Our starting design is a nanobody, a single antibody domain, set against Rof, a transcriptional antiterminator from Leptolyngbya; the target sequence may be one domain of that protein. Nothing in this document has been made or tested at the bench: the structures are computed, and every effect on binding is a prediction.

The target's sequence: MQPYQPIRCDLYDELVLLAMRHQSCTIVYQDAAHQKIVLEAQIVDVYSQNKQEFLRLQSGTILRLDTLVQVNQLKFKDGSGDFGNF

The starting design's sequence: QVQLVESGGGLVQAGDSLRLSCAASGRTSSLLRAGWFRQALGKEREFVAVILLNVDFTYYTDSVKGRFTISRDNAKNTVYLQMNSLKPEDTAVYYCARAERGRILNLSDEGSYDYWGQGTQVTVSS

Structure prediction before any mutation:
Amino acid sequence: MQPYQPIRCDLYDELVLLAMRHQSCTIVYQDAAHQKIVLEAQIVDVYSQNKQEFLRLQSGTILRLDTLVQVNQLKFKDGSGDFGNF
Amino acid sequence: QVQLVESGGGLVQAGDSLRLSCAASGRTSSLLRAGWFRQALGKEREFVAVILLNVDFTYYTDSVKGRFTISRDNAKNTVYLQMNSLKPEDTAVYYCARAERGRILNLSDEGSYDYWGQGTQVTVSS
Repeated sequence: MQPYQPIRCDLYDELVLLAMRHQSCTIVYQDAAHQKIVLEAQIVDVYSQNKQEFLRLQSGTILRLDTLVQVNQLKFKDGSGDFGNF
Repeated sequence: QVQLVESGGGLVQAGDSLRLSCAASGRTSSLLRAGWFRQALGKEREFVAVILLNVDFTYYTDSVKGRFTISRDNAKNTVYLQMNSLKPEDTAVYYCARAERGRILNLSDEGSYDYWGQGTQVTVSS
């Protein structure tokens, strides 16, 4: 597993706002096997633990914020699936 | 029910372009994930491209990046695959697929998709 790389603070703030809105989001993330996963879910919490940042979904699923590719129209990484230098 | 119909396949020469279409009919309002897969003779079916119909997101397998473009026309319930700079290794049967909104989707895994078209043959001669 890669060391945690913090996301931009404005993206963190946007995730907190989405959690407060209590509405379903389209979430694209990359799992540990580098597969692109899409789901619809409500974000119920955004938090820090052990110098890493996480979100919790209504299902109980937990995602580390640096695995996010896109949430709704918010771009966290290149949608091509590359971990390249952008 | 849901039906997916591919069209636009054919025989072309290396360097040519083709545009594939996939028209969806039936109960399509929840089918917000559309993909293209292909199967070459003697090989497993492989992921080519995906588009999400409710947000601005596309994703491609590495071998087609920069040459293929997936797009949509929501009014016609149709998804397209524009294939440019075709190579002999692109020769395959191309399948369109759709997945339901409420499911967890591994974008490159054919098992994540609920509905499939019949396939259209693309043959690229050298």

Residues are counted straight along each chain, not by an antibody scheme. How does the binder sit? Its CDR3 lies along a target strand: the backbones of L105 and L107 hydrogen-bond with those of the target's V38 and K36, while I104 packs on L39 and N106 on Q35 and I37. CDR2 covers the neighboring surface, with V55 on T26 and N72, F57 on V28 and Q70, and Y59 on K36. From CDR1, R33 forms a salt bridge with E40. This is our first working design, and each variant is compared with the working design of its moment.

So if I introduce I104T, does predicted binding go down? I104, in CDR3, packs on the target's L39.

Result: Yes, it is predicted to drop, and by a wide margin, so the working design stays. The model finds no reliable placement, which leaves no new contacts to read. Threonine is smaller and more polar than isoleucine, and this version of the binder perhaps cannot spare the greasy contact.

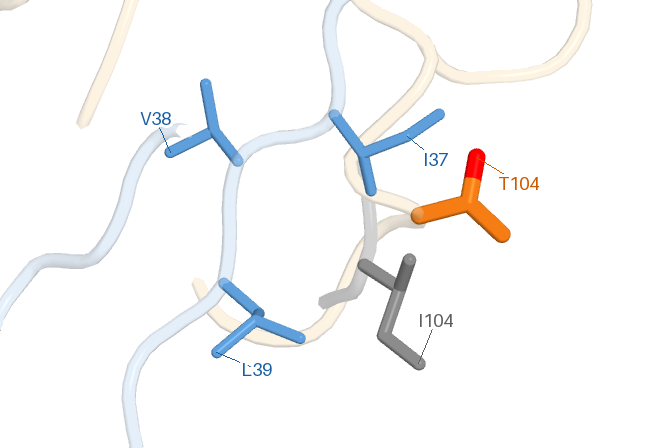
I104T laid onto the earlier design's pose, with the old side chain gray, the new one orange, and the target's I37, V38 and L39 blue. Dashes in these pictures mark polar contacts in a single prediction; the text follows the consensus of the predictions, so the two can differ.

Is the R33D/F57M/L107I variant predicted to be the better binder here? R33 pairs with E40, F57 packs on V28 and Q70, and L107 packs on K36 and V38 besides its backbone bond to K36.

Result: No, predicted worse; the working design stays. D33 has no steady target contact, M57 moves to Q70, K75 and F83, and I107 keeps its hold on K36 but not on V38. The whole pose shifts, and D56's backbone loses its hydrogen bonds to Q70 and Q73. Aspartate puts negative charge near acidic E40, a likely handicap, but with three replacements at once none can be singled out.

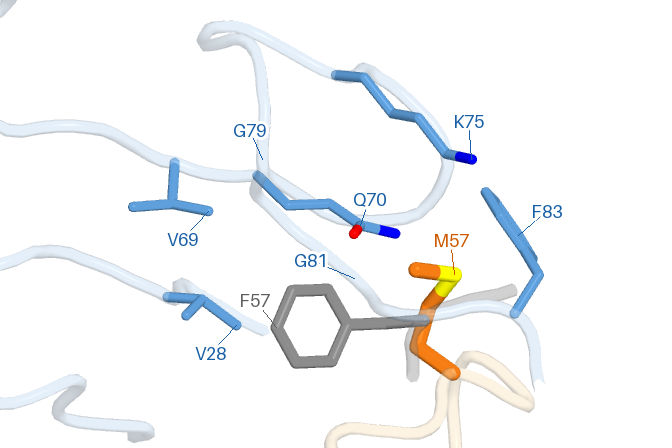
F57M beside the target's V28, V69, Q70, K75, G79, G81 and F83.

Where does the Y59L/G102A/L107I variant land relative to the working design? Y59 packs on K36, G102 has no steady target contact, and L107 holds K36 and V38.

Result: Below it, by prediction, so nothing is carried forward. Yet L59 still packs on K36, I107 keeps all of L107's contacts, and A102 touches nothing steadily. The one listed loss is N106's packing on I37. The contacts alone hardly explain the decline.

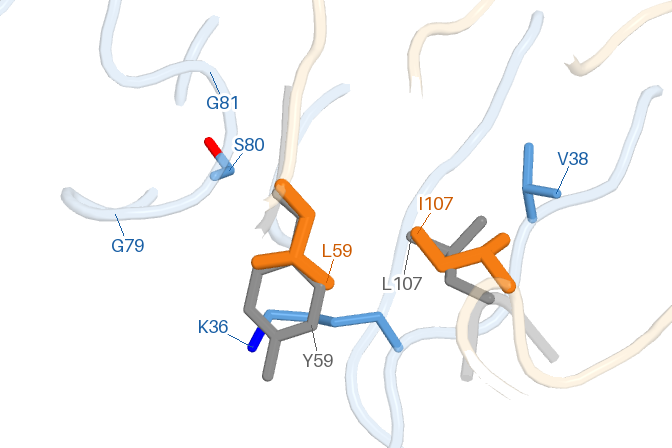
L107I and Y59L beside the target's K36, V38, G79, S80 and G81.

I'd welcome your opinion on whether V55W/R101K/G102N pushes the predicted affinity up or down. V55 packs on T26 and N72, R101 only brushes E40, and G102 has no steady contact.

Result: Neither direction, it seems; the prediction is about level, and the working design stays. W55 adds packing on Q73 and a hydrogen bond to T26, while K101 and N102 merely graze E40. Elsewhere, N54 loses its hydrogen bond to T26 and D56's backbone loses Q73. Gains and losses may simply offset each other.

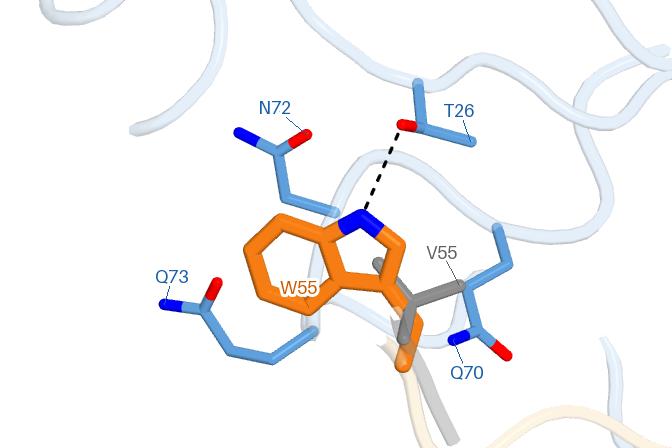
V55W beside the target's T26, Q70, N72 and Q73.

What happens to predicted binding in the T58E/L105R/L107A variant? T58 has no steady target contact, L105 pairs with V38 through its backbone, and L107 holds K36 and V38.

Result: It likely goes down, and a long way; the working design stays. E58 still finds no partner. R105 loses the backbone bond and only skims K36, I37 and V38, while A107 keeps its backbone bond but no side-chain packing. A charged arginine is probably a poor match for greasy V38, though the replacements come as a group.

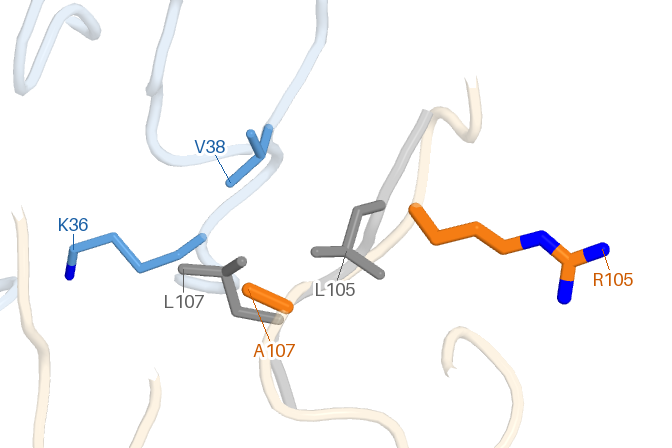
L107A and L105R beside the target's K36 and V38.

So if I introduce E100A/I104T, does predicted binding go down? E100 has no steady target contact, and I104 packs on L39.

Result: Yes, it is predicted to fall far, and the working design stays. Again there is no dependable pose to inspect. I104T alone is predicted to fail just as badly on this same design, so threonine may account for the loss, but E100A is never tried by itself.

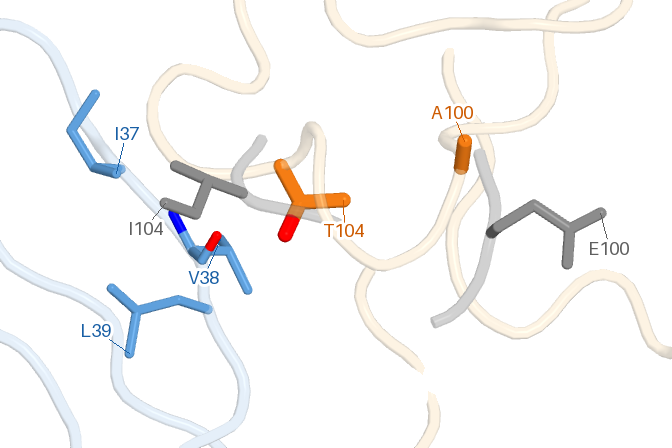
I104T and E100A laid onto the earlier design's pose, beside the target's I37, V38 and L39.

Is the R101L/G102N/I104F variant predicted to be the better binder here? R101 brushes E40, G102 touches nothing steadily, and I104 packs on L39.

Result: No, predicted worse; the working design stays. L101 packs on V38 and E40, F104 still packs on L39, and N102 finds no steady contact. D56's backbone loses its bond to Q73. Leucine cannot answer the charge on E40, which may matter, but the three replacements are not separated.

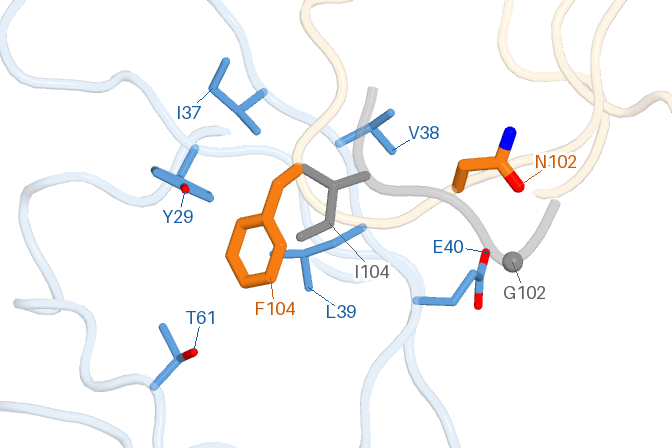
I104F and G102N beside the target's Y29, I37, V38, L39, E40 and T61.

Where does the R101N variant land relative to the working design? This is a single replacement in CDR3, where R101 just grazes E40.

Result: Above it, by prediction, so R101N is carried forward into a new working design. N101 now packs on E40. V55's backbone gains a hydrogen bond to Q70, while D56's backbone gives up its bonds to Q70 and Q73. In this version, the shorter, polar asparagine perhaps settles better beside E40.

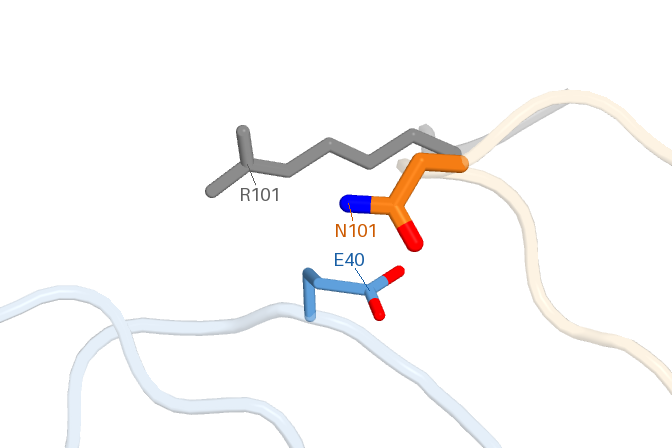
R101N beside the target's E40.

I'd welcome your opinion on whether S108L pushes the predicted affinity up or down. S108, late in CDR3, hydrogen-bonds to Q35.

Result: Down, so the working design stays. L108 only skims Q35 and K36. D56 recovers its backbone bonds to Q70 and Q73 and adds a salt bridge with K75, but L52 loses its packing on V38 and V55's backbone loses Q70. The likely reason is that leucine's side chain cannot hydrogen-bond to polar Q35.

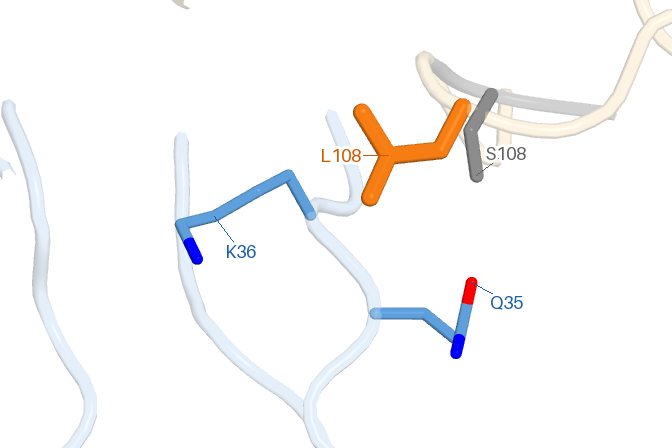
S108L beside the target's Q35 and K36.

What happens to predicted binding in the L52F/V55L variant? L52 packs on V38; V55 packs on T26 and N72, with its backbone bonded to Q70.

Result: It likely goes down, by a large step, and the working design stays. No trustworthy pose emerges, so the new contacts are unknown. Phenylalanine's extra bulk at 52 might crowd the interface, but that is a guess, and neither replacement is tried alone.

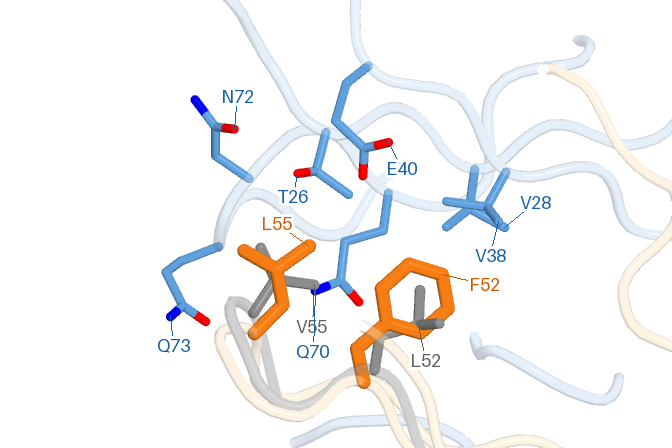
V55L and L52F laid onto the earlier design's pose, beside the target's T26, V28, V38, E40, Q70, N72 and Q73.

So if I introduce R33V/N54S/V55Y, does predicted binding go down? R33 holds its salt bridge with E40, N54 hydrogen-bonds to T26, and V55 packs on T26 and N72.

Result: No, it is predicted to go up, and all three replacements join R101N in the working design. V33 only grazes V38 and S54 has no steady contact, but Y55 packs on T26, N72 and Q73 and hydrogen-bonds to N72. L32 now packs on V38 and E40. Tyrosine offers both a ring and a hydroxyl to this polar patch, a plausible source of the gain, though the trio is not taken apart.

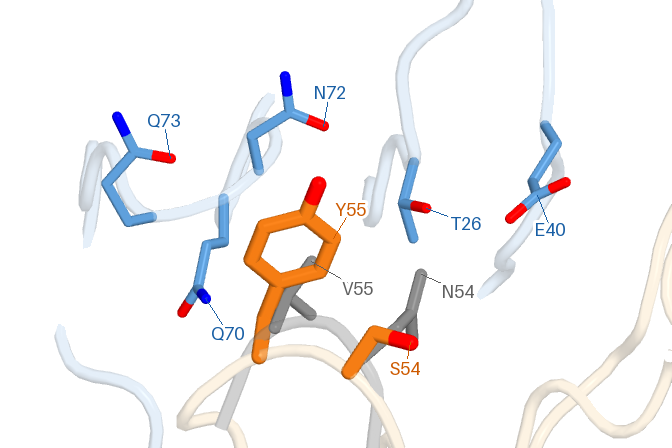
V55Y and N54S beside the target's T26, E40, Q70, N72 and Q73.

Is the I104L/S108Y variant predicted to be the better binder here? I104 packs on L39, and S108 hydrogen-bonds to Q35.

Result: No, predicted far worse; the working design stays. L104 packs on I37 as well as L39, while Y108 packs on Q35 without the hydrogen bond. Tyrosine may be too bulky where serine sits, but the pair leaves that unproven.

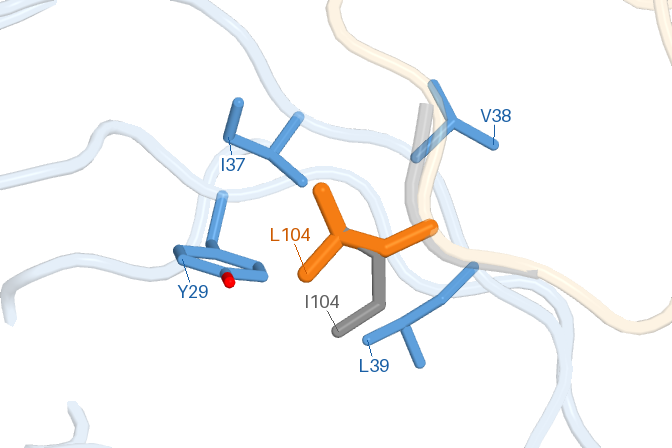
I104L beside the target's Y29, I37, V38 and L39.

Where does the F57E variant land relative to the working design? F57, in CDR2, packs on V28, Q70 and G79.

Result: Far below it, by prediction, so the working design stays. E57 packs on Q70 and gains a salt bridge with K75, but contact with V28 is gone, the pose shifts, and D56's backbone loses Q70. A charged side chain is likely a poor substitute for a greasy ring here, even with a new partner.

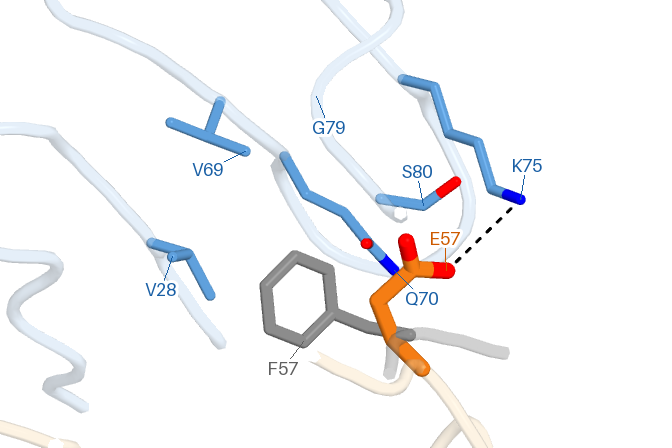
F57E beside the target's V28, V69, Q70, K75, G79 and S80.

I'd welcome your opinion on whether Y55T/T58G/L105F pushes the predicted affinity up or down. Y55 covers T26, N72 and Q73, T58 brushes G79, and L105 holds V38 by backbone and side chain.

Result: Down, and strongly; the working design stays. The model offers no pose firm enough to read. Threonine lacks tyrosine's ring and reach, which may contribute, but the blame cannot be divided among the three.

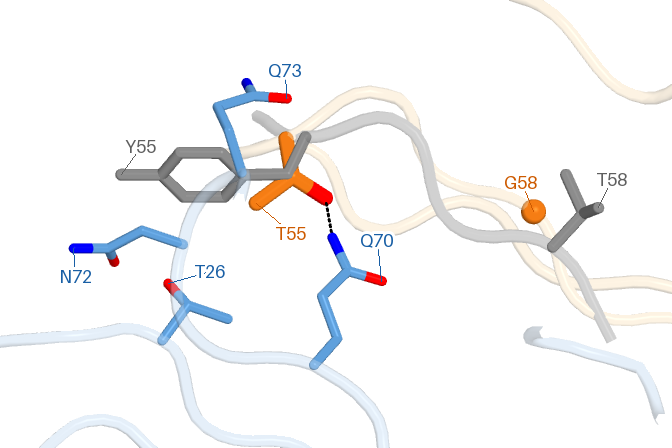
Y55T and T58G beside the target's T26, Q70, N72 and Q73.

What happens to predicted binding in the L105E variant? L105 packs on V38 and pairs with its backbone.

Result: It likely goes down, by a wide margin, and the working design stays. E105 keeps the backbone bond but loses the packing, and N101 loses its hydrogen bond to E40. The probable reason is a charged side chain set against greasy V38.

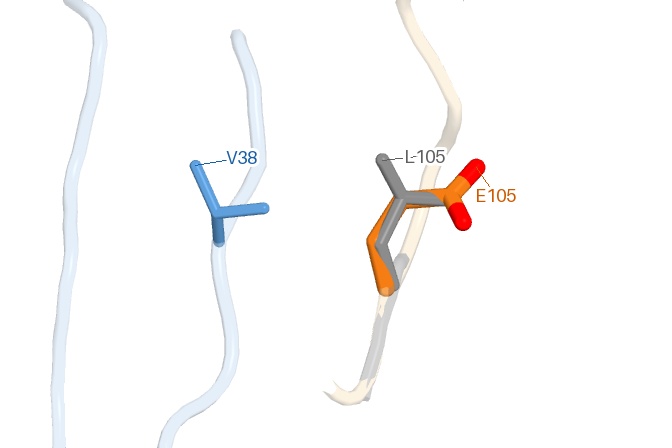
L105E beside the target's V38.

So if I introduce N101R/I104T, does predicted binding go down? N101 packs on and hydrogen-bonds to E40, and I104 packs on L39.

Result: No, it is predicted to go up, and both replacements enter the working design. R101 packs on E40 and forms a salt bridge with it, T104 still packs on L39, and D56 gains hydrogen bonds to Q73 from both backbone and side chain. Opposite charges at R101 and E40 probably help, but the two replacements are not separated.

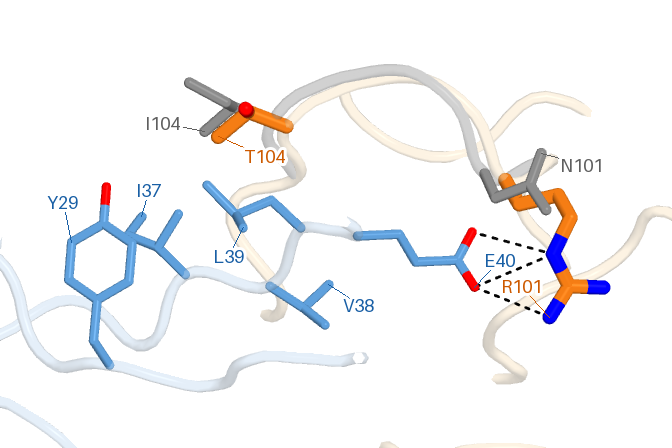
I104T and N101R beside the target's Y29, I37, V38, L39 and E40.

That last variant is the overall best, predicted far better than the start. It differs from the starting design by R33V, N54S, V55Y and I104T; position 101 is arginine again.

The final design's sequence: QVQLVESGGGLVQAGDSLRLSCAASGRTSSLLVAGWFRQALGKEREFVAVILLSYDFTYYTDSVKGRFTISRDNAKNTVYLQMNSLKPEDTAVYYCARAERGRTLNLSDEGSYDYWGQGTQVTVSS

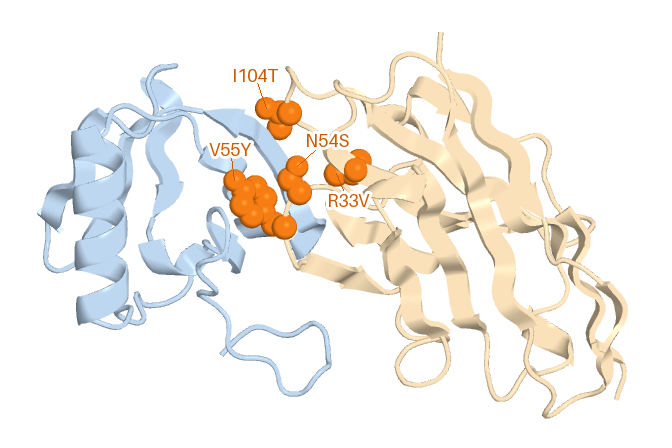
The whole final complex, with the target pale blue, the binder pale orange, and the side chains that differ from the start as orange spheres.

What, then, does this target want from a binder? The predictions favor a CDR3 that pairs with the strand around K36 and V38, with leucine at 105: glutamate there fails alone, even with the backbone bond intact. Leucine at 107 also looks right, though its replacements always come in company. At 57 they favor a greasy aromatic against V28 and Q70, not a charge. At 108 they favor a small side chain that can hydrogen-bond to Q35; leucine loses out alone, tyrosine only in a pair. At 55, tyrosine suits the polar patch of T26, N72 and Q73, with the caveat that it arrives alongside other replacements. Near E40, position 101 favors a polar or positive side chain, and whether asparagine or arginine is preferred seems to depend on the rest of the design. Position 104 teaches the same caution: threonine is predicted to fail in the starting design, yet it belongs to the best one. So avoid charge against V38 or V28, and retest a rejected replacement when its surroundings change.